A nanobody against an Acinetobacter NIPSNAP family protein, one mutant at a time

We start from a 120-residue nanobody, modelled with its three binding loops and part of its framework against a NIPSNAP family protein from Acinetobacter. Every structure and binding effect here was computed; none was measured.

The target sequence was: MIYQLRIYTLKSKEAAQTYLKIWEKHVESLSKFNIKTHAVYLDQATECQVIALVSYEDRSDPNEVTKQYMNSSEFHKDMKGFDFSNFINVEEKILIESSFKLSN

The starting design was: EVQLVESGGGLVQAGGSLRLSCAASGFTLDNNLKYWYRQAPGKEREWVAAIVDDTYPEYADSVKGRFTISRDNSKNTVYLQMNSLKPEDTAVYYCNVVKILPGLKFEEYWGQGTQVTVSS

In silico complex, binder last:
Amino acid sequence: MIYQLRIYTLKSKEAAQTYLKIWEKHVESLSKFNIKTHAVYLDQATECQVIALVSYEDRSDPNEVTKQYMNSSEFHKDMKGFDFSNFINVEEKILIESSFKLSN
Amino acid sequence: EVQLVESGGGLVQAGGSLRLSCAASGFTLDNNLKYWYRQAPGKEREWVAAIVDDTYPEYADSVKGRFTISRDNSKNTVYLQMNSLKPEDTAVYYCNVVKILPGLKFEEYWGQGTQVTVSS
């Protein structure tokens, strides 16, 4: 799988809390585009960053798949009423998974 | 340079209709997120409608069934057909386009707004 870390910086704690709630919907809608969500967090220090770990299928182009998703009705339904101006910045990193397994 | 220009606003009696237009220049509207927003005096800007492709427009609950968003790619224009207008629809209406870029980046473009006034 191709893993991606996403960091969304929002203009306020309220915007970040709203976007965190939207991610409950994104988990399902992303899966329809073969994007799996592994974790979603809120930054503790400022509470203005939503942080998500997702993955794509091995032969995917993450930019193309994400463009298809963001142009979809599923994405628009999730984002209903949420203004894009709430986003200050979005950062991402494509990741290589380590070879070792985590233990209990 | 990218420009969005709204038109079609004006004064109308309650129950009337208006059609707003948002003409884009400097880029094509295809594959971009297209929105209408409105802002009444003393209130926060409110999302009204969204369209991406021809396949699934979305509406705020307050306008659903009365407003229709559409596009004409040959004219590079987004429309908002507003029917059964009410005094509470009085606002400045803004066109907003979001262009999706690689790496989860995006660019936002706004028009200048067009005034809609609905008299009782």

Numbering runs sequentially along each chain and follows no antibody scheme. The target's Phe84 was ringed by the binder's Leu33 and Tyr35 from CDR1 and Val98, Phe106 and Glu108 from CDR3. The tip of CDR3 reached the target's strands, while CDR2 lay along the stretch from the target's Asn71 to Lys80. From the framework, Arg45 and Asp61 made salt bridges to the target's Asp83 and Lys80, respectively. Each mutant was made from the best binder so far, which I'll call the working design, and compared with it.

We begin in CDR2 with Val52→Leu. The valine rested against the target's Asn71 and His76. According to the prediction, the swap made the binder no better or worse at holding the target, and it was not kept. Leucine still touched Asn71 but traded His76 for Ser72, apparently an even exchange.

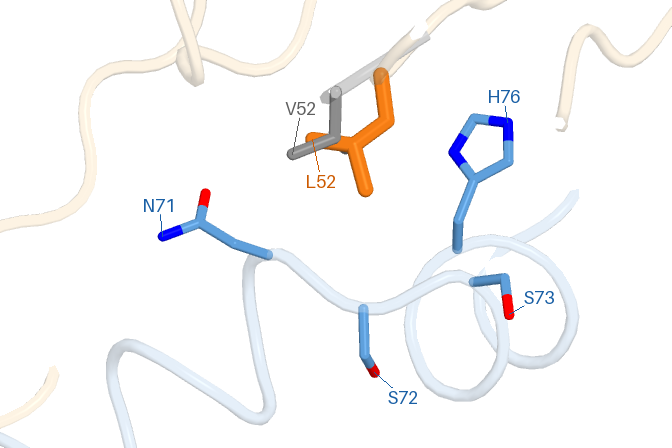
Val52→Leu beside the target's Asn71, Ser72, Ser73 and His76, with the old side chain gray, the new one orange and target residues blue. Each close-up shows one of several predicted models, with close polar atoms joined by dashes; the text counts only contacts that most of the models share.

Next came Phe106→Tyr in CDR3, where the phenylalanine lay against the target's Phe84 and Phe87. Predicted binding went down, so phenylalanine stayed. Tyrosine kept Phe84 but lost Phe87, and the binder's Glu108 moved away from the target's Asp83 and Phe84. The added hydroxyl probably suited this nonpolar patch poorly.

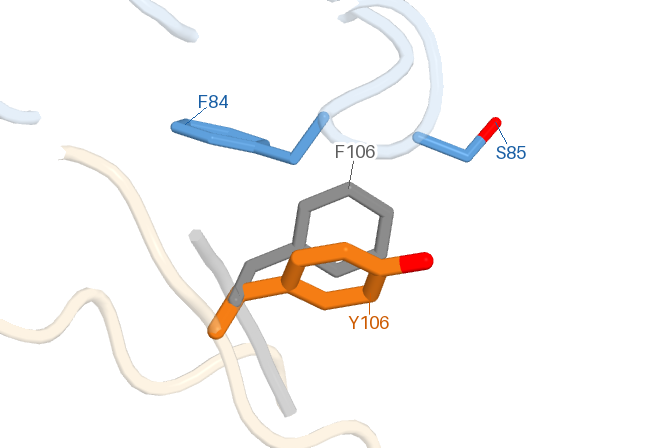
Phe106→Tyr near the target's Phe84 and Ser85, with the old binder laid onto the new pose.

Glu108→Val, also in CDR3, replaced an acid that touched the target's Phe84 and sat close to the like charge of its Asp83. With this swap, recognition of the target was expected to continue unaltered, and the working design stood. Valine kept the Phe84 contact and removed the charge. The binder's Trp110 gained a hydrogen bond to the target's Ser85, but its Tyr37 left Asp83, so gains and losses may have cancelled.

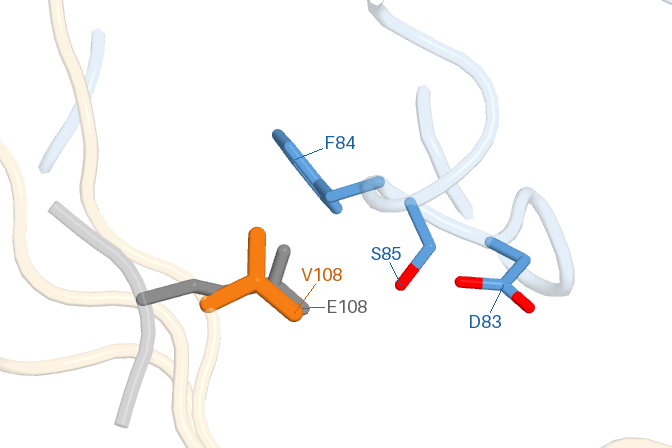
Glu108→Val with the target's Asp83, Phe84 and Ser85.

Then came a pair, Val52→Ile + Pro102→Asp. The valine touched the target's Asn71 and His76, while the CDR3 proline only grazed its Asn63. In terms of predicted binding, this mutant was far inferior to the working design and was dropped. It could not be placed on the target with confidence, so there were no contacts to interpret, and the pair alone could not tell us which swap was responsible.

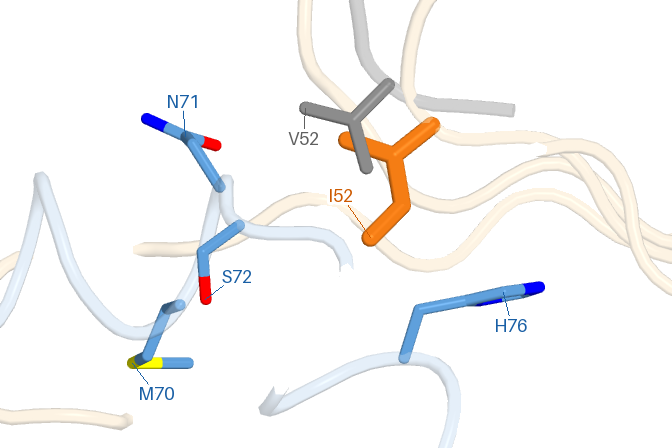
Val52→Ile near the target's Met70, Asn71, Ser72 and His76.

Phe106→Trp returned to the ring lying against the target's Phe84 and Phe87. The change left the binder's computed affinity about the same and was not adopted. Tryptophan held both phenylalanines and also reached the target's Val90. Taken with tyrosine, this suggests that there was room for a larger ring, and that keeping contact with Phe87 mattered more than size.

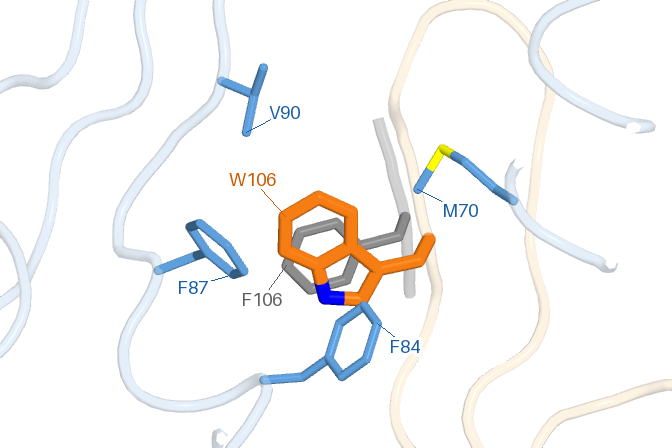
Phe106→Trp among the target's Met70, Phe84, Phe87 and Val90.

In CDR1 we had Asn32→Asp + Leu33→Phe. The asparagine brushed the target's Asn71, and the leucine sat against its His76 and Phe84. The prediction had this mutant holding the target less well, and it was set aside. Asp32 made no lasting contact. Phe33 added the target's Phe75, but the binder's Tyr35 lost Phe84, Tyr37 lost Asp83, and Tyr59 lost its backbone hydrogen bond to Lys80. The larger ring may have displaced its neighbours, though the new charge could also have contributed.

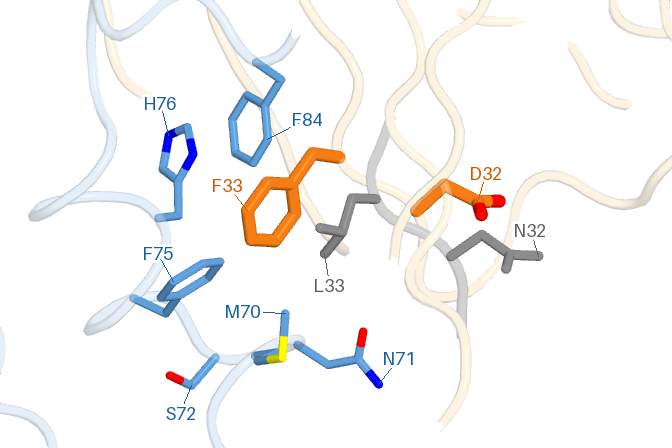
Asn32→Asp + Leu33→Phe with the target's Asn71, Phe75, His76 and Phe84.

Tyr35→Glu + Asp53→Arg changed a CDR1 ring that lay on the target's His76 and Phe84, along with a CDR2 residue that had no stable contact. Modelled binding fell, and neither swap was kept. Glu35 hydrogen-bonded to His76 but gave up Phe84, Arg53 found no partner, and the binder's Tyr59 lost its bond to the target's Lys80. Losing the aromatic packing is a plausible cause, although the swaps were not separated.

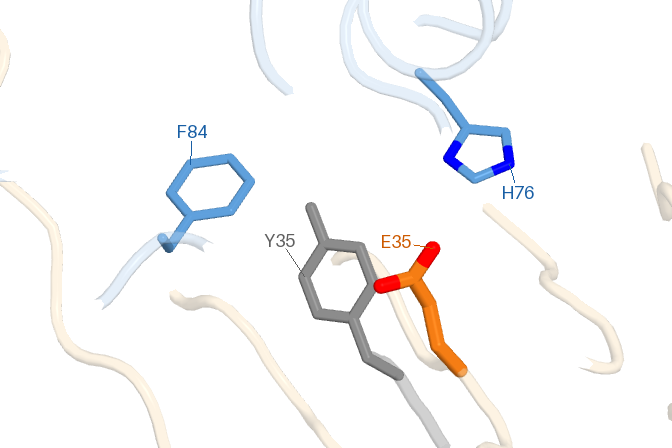
Tyr35→Glu beside the target's His76 and Phe84.

Lys105→Arg altered a CDR3 residue that hydrogen-bonded to the backbone of the target's Val90. Recognition was predicted to carry on much as before, so lysine stayed. Arginine kept the positive charge but made no persistent contact with the target, suggesting that this hydrogen bond contributed little.

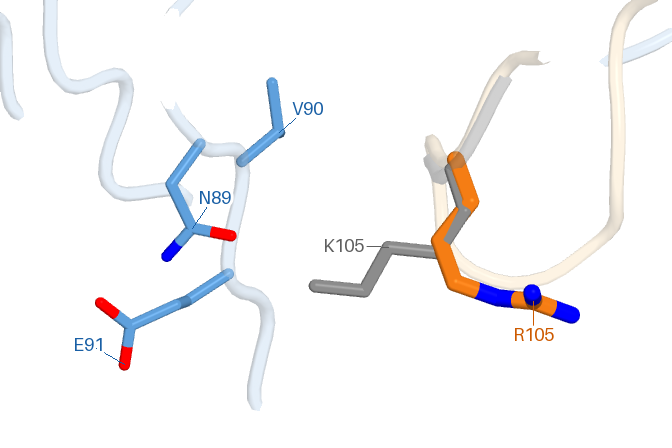
Lys105→Arg alongside the target's Asn89, Val90 and Glu91.

Glu58→Asp shortened a CDR2 acid that leaned on the target's Lys77. For binding, the mutant was predicted to be superior, and it became the working design. Asp58 packed against the target's His76, hydrogen-bonded to it, and formed a salt bridge with Lys80. The binder's Tyr56 also reached His76, while Tyr35 let go of His76, Trp47 of Gly81, and Tyr59 of its bond to Lys80. The charge was unchanged, so the likely gain was geometric: a chain one carbon shorter put the carboxylate where it could serve both partners.

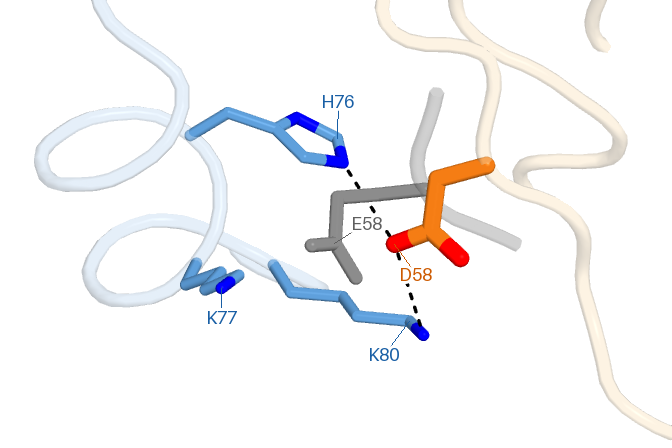
Glu58→Asp with the target's His76, Lys77 and Lys80.

On that background, Ala50→Leu enlarged a CDR2 residue that only skimmed the target's His76. The change sharply decreased the computed affinity and was discarded. Leucine did pack on His76, but the binder's Asp58 lost both its packing and its hydrogen bond there. The alanine's small size had probably left room for that interaction.

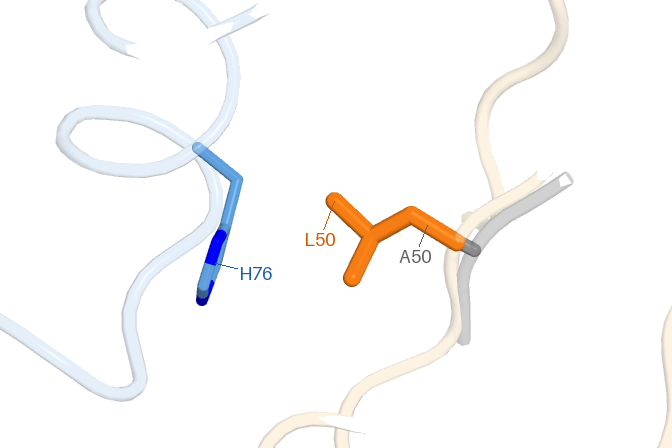
Ala50→Leu next to the target's His76.

Leu104→Pro took us to the tip of CDR3, where leucine touched the target's Arg6, Thr66, Val90 and Glu92. According to the prediction, proline made the binder better at holding the target, and it joined Asp58 in the working design. It kept those contacts except Thr66. The binder's Lys105 exchanged its hydrogen bond for packing on Val90, Phe106 also reached Val90, and Asn31 gained a backbone hydrogen bond to the target's Asn71. Proline restricts the backbone, and it may have held the loop in a shape that fitted the strands.

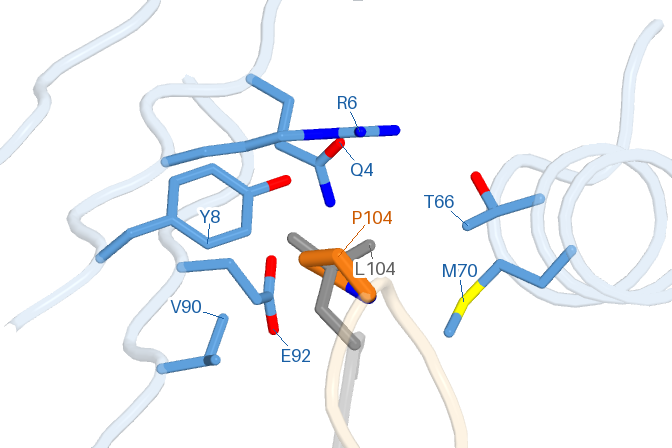
Leu104→Pro among the target's Arg6, Thr66, Val90 and Glu92.

Pro104→Asp then replaced that ring, which sat on the target's Arg6, Val90 and Glu92. Predicted binding dropped steeply, and proline stayed. Aspartate lost Arg6 and Val90, touching the target's Met70 and lying against the like-charged Glu92. The binder's Leu33 and Phe106 picked up the target's Phe75, while Asn31 lost its bond to Asn71 and Tyr37 left Asp83. Charge repulsion, in a spot that had accepted nonpolar leucine and proline, probably shifted the fit.

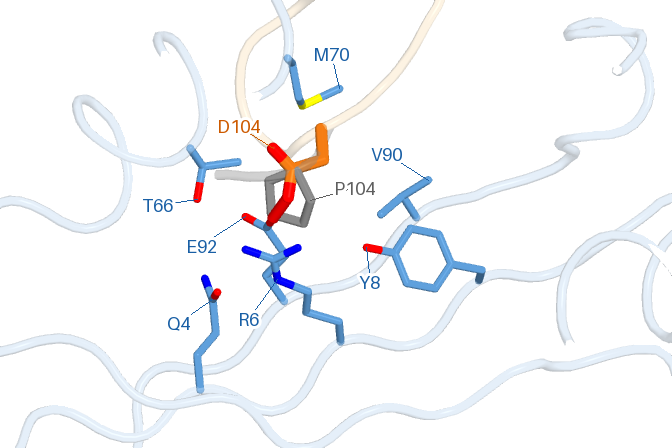
Pro104→Asp among the target's Arg6, Met70, Val90 and Glu92.

Next door, Lys105→Leu changed a residue that by now packed against the target's Val90. Recognition was expected to deteriorate, and the swap was rejected. Leucine touched Val90 too, so the contacts don't explain the loss. Since arginine had been tolerated, a positive charge near the target's Glu91 and Glu92 may have helped, but that is a guess.

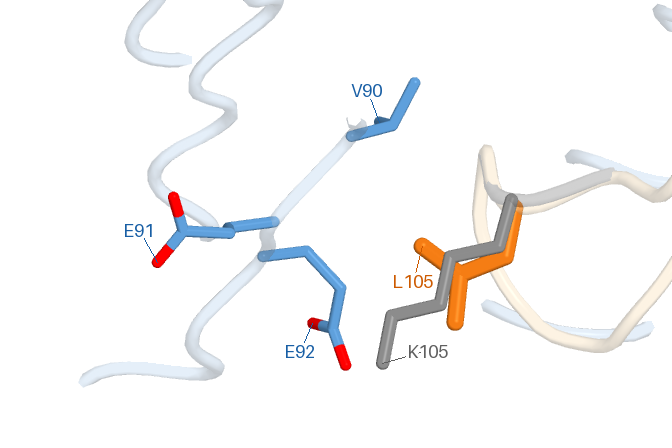
Lys105→Leu beside the target's Val90, Glu91 and Glu92.

Asn31→Gly + Glu108→Asn combined CDR1 and CDR3. Asn31 bonded through its backbone to the target's Asn71, while Glu108 now touched the target's Phe84 and Ser85 and hydrogen-bonded to the Ser85 backbone. In predicted binding, the pair surpassed the working design, and both swaps were carried forward. Gly31 kept the backbone bond, and Asn108 packed on Phe84 and bonded to Ser85. The binder's Trp110 gained packing on Asp83 and a bond to Ser85, and Trp47 regained Gly81, though Tyr37 lost a hydrogen bond to Asp83. A neutral, polar residue may suit the neighbourhood of Asp83, but valine showed that removing the charge need not help, and glycine could share the credit.

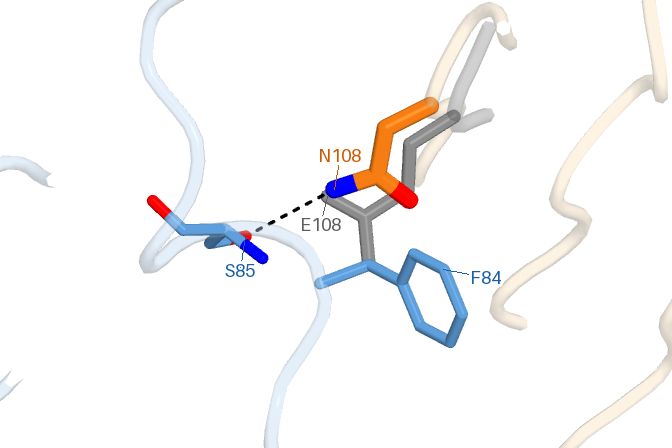
Glu108→Asn with the target's Phe84 and Ser85.

Tyr59→Thr removed a CDR2 ring that by this point hardly reached the target's Lys80. The change did not appreciably alter the modelled affinity and was not retained. Threonine was just as marginal to Lys80, so this side chain seemed to matter little.

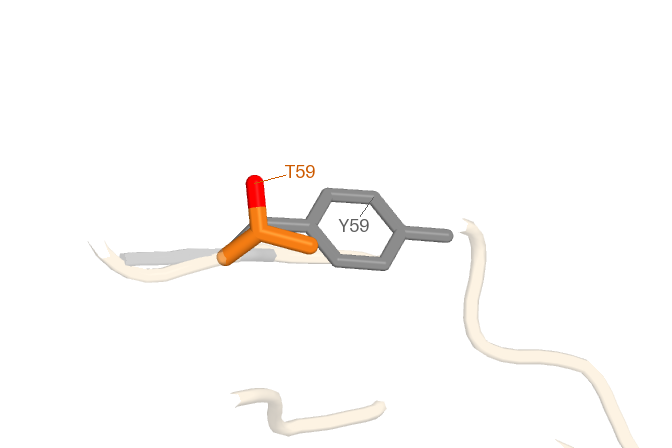
Tyr59→Thr, with no target residue close enough to be drawn.

Asp53→Ser, also in CDR2, changed a residue in glancing contact with the target's Asn71. The prediction had the binder holding on neither better nor worse, so aspartate stayed. Serine brushed Asn71 in the same way, suggesting that the negative charge was doing little for binding.

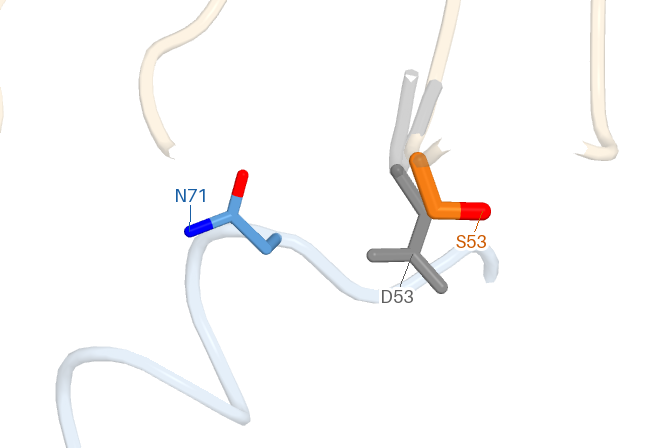
Asp53→Ser near the target's Asn71.

Tyr35→Arg revisited the CDR1 ring resting on the target's Phe84. Computed binding went far down, and tyrosine remained. Arginine touched the target's Gly81 and Phe84 and hydrogen-bonded to the backbone of Phe82, but the binder's Trp47 lost its packing on His76 and Asp58 lost its hydrogen bond there. As in the glutamate mutant, a new hydrogen bond apparently could not make up for replacing the ring with a charged chain.

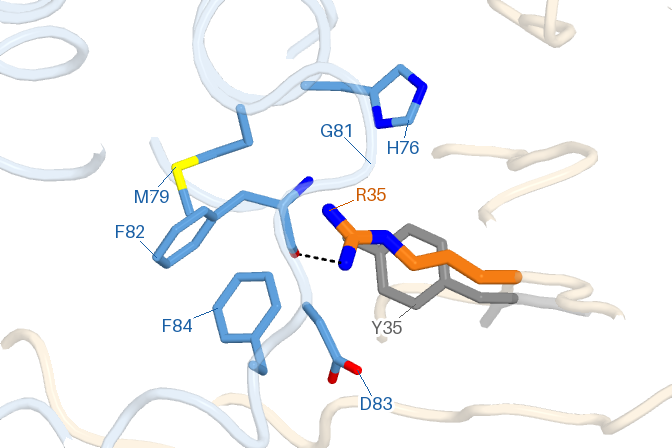
Tyr35→Arg among the target's His76, Gly81, Phe82 and Phe84.

Leu29→Ile + Val52→Leu paired a CDR1 residue that made no regular contact with the valine now resting on the target's His76. Recognition was predicted to worsen, and the pair was dropped. Ile29 stayed clear of the target, and Leu52 touched Ser73 as well as His76. The binder's Trp47 lost Gly81, and its Lys64 moved away from the like-charged Lys80 of the target. Leu52 alone had been neutral earlier, so either Ile29 or the changed background could be responsible; the contacts don't settle it.

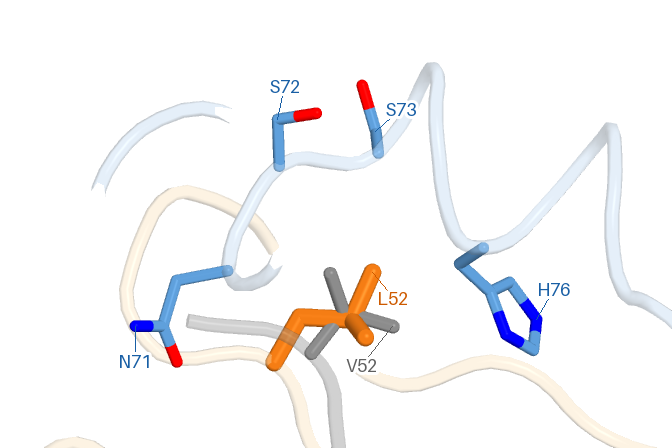
Val52→Leu with the target's Asn71, Ser72, Ser73 and His76.

Asp30→Ser + Pro102→Asp changed a CDR1 residue with no settled contact and the CDR3 proline that grazed the target's Asn63. In terms of expected binding, the mutant was on par with the working design and was not adopted. Ser30 found no partner, Asp102 packed on Asn63, and the binder's Val52 and Pro104 added the target's Ser73 and Tyr8, respectively. This tolerance of Asp102 casts suspicion on Ile52 in the earlier pair, although the background differed.

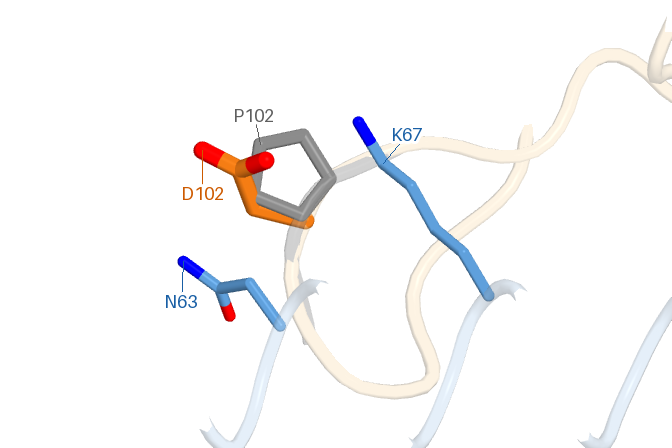
Pro102→Asp beside the target's Asn63 and Lys67.

The best design overall therefore carried Asn31→Gly + Glu58→Asp + Leu104→Pro + Glu108→Asn. It was predicted to bind far better than the starting design, with a confidently modelled interface.

Its sequence was: EVQLVESGGGLVQAGGSLRLSCAASGFTLDGNLKYWYRQAPGKEREWVAAIVDDTYPDYADSVKGRFTISRDNSKNTVYLQMNSLKPEDTAVYYCNVVKILPGPKFENYWGQGTQVTVSS

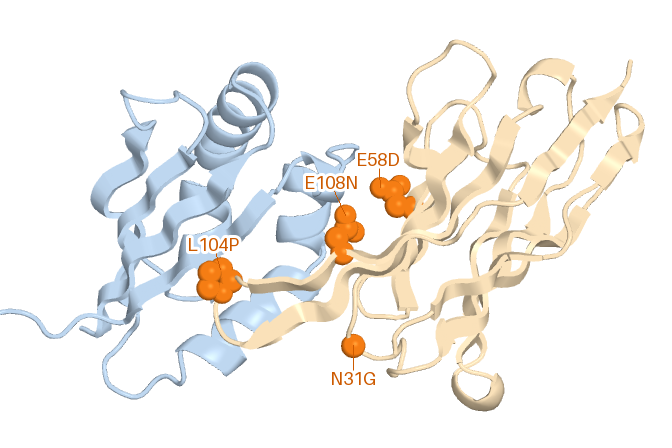
The whole final complex, with the target pale blue, the binder pale orange and the side chains that differ from the start shown as orange spheres.

So what did this target want from a binder? The predictions favored nonpolar and aromatic cover around its Phe84, supplied by the binder's Leu33, Tyr35, Val98 and Phe106, with phenylalanine or tryptophan at 106 also reaching Phe87. They favored a short acid at binder position 58 to engage the target's His76 and Lys80, with a small residue at 50 to leave it room. Against the target's Arg6, Val90 and Glu92 they favored proline at 104, followed by lysine at 105, where arginine had also been tolerated. Asparagine at 108 and glycine at 31 were favored as a pair, with the framework's Tyr37, Arg45 and Trp110 gathered around the target's Asp83 and Ser85.

They disfavored a charged replacement for the binder's Tyr35, bulk at 50, an acid at 104, leucine at 105 and tyrosine at 106, while positions 53 and 59 accepted small polar residues. Above all, a new contact was not enough: the favored designs preserved the packing around the target's Phe84 and, once it had formed, the hold of Asp58 on His76.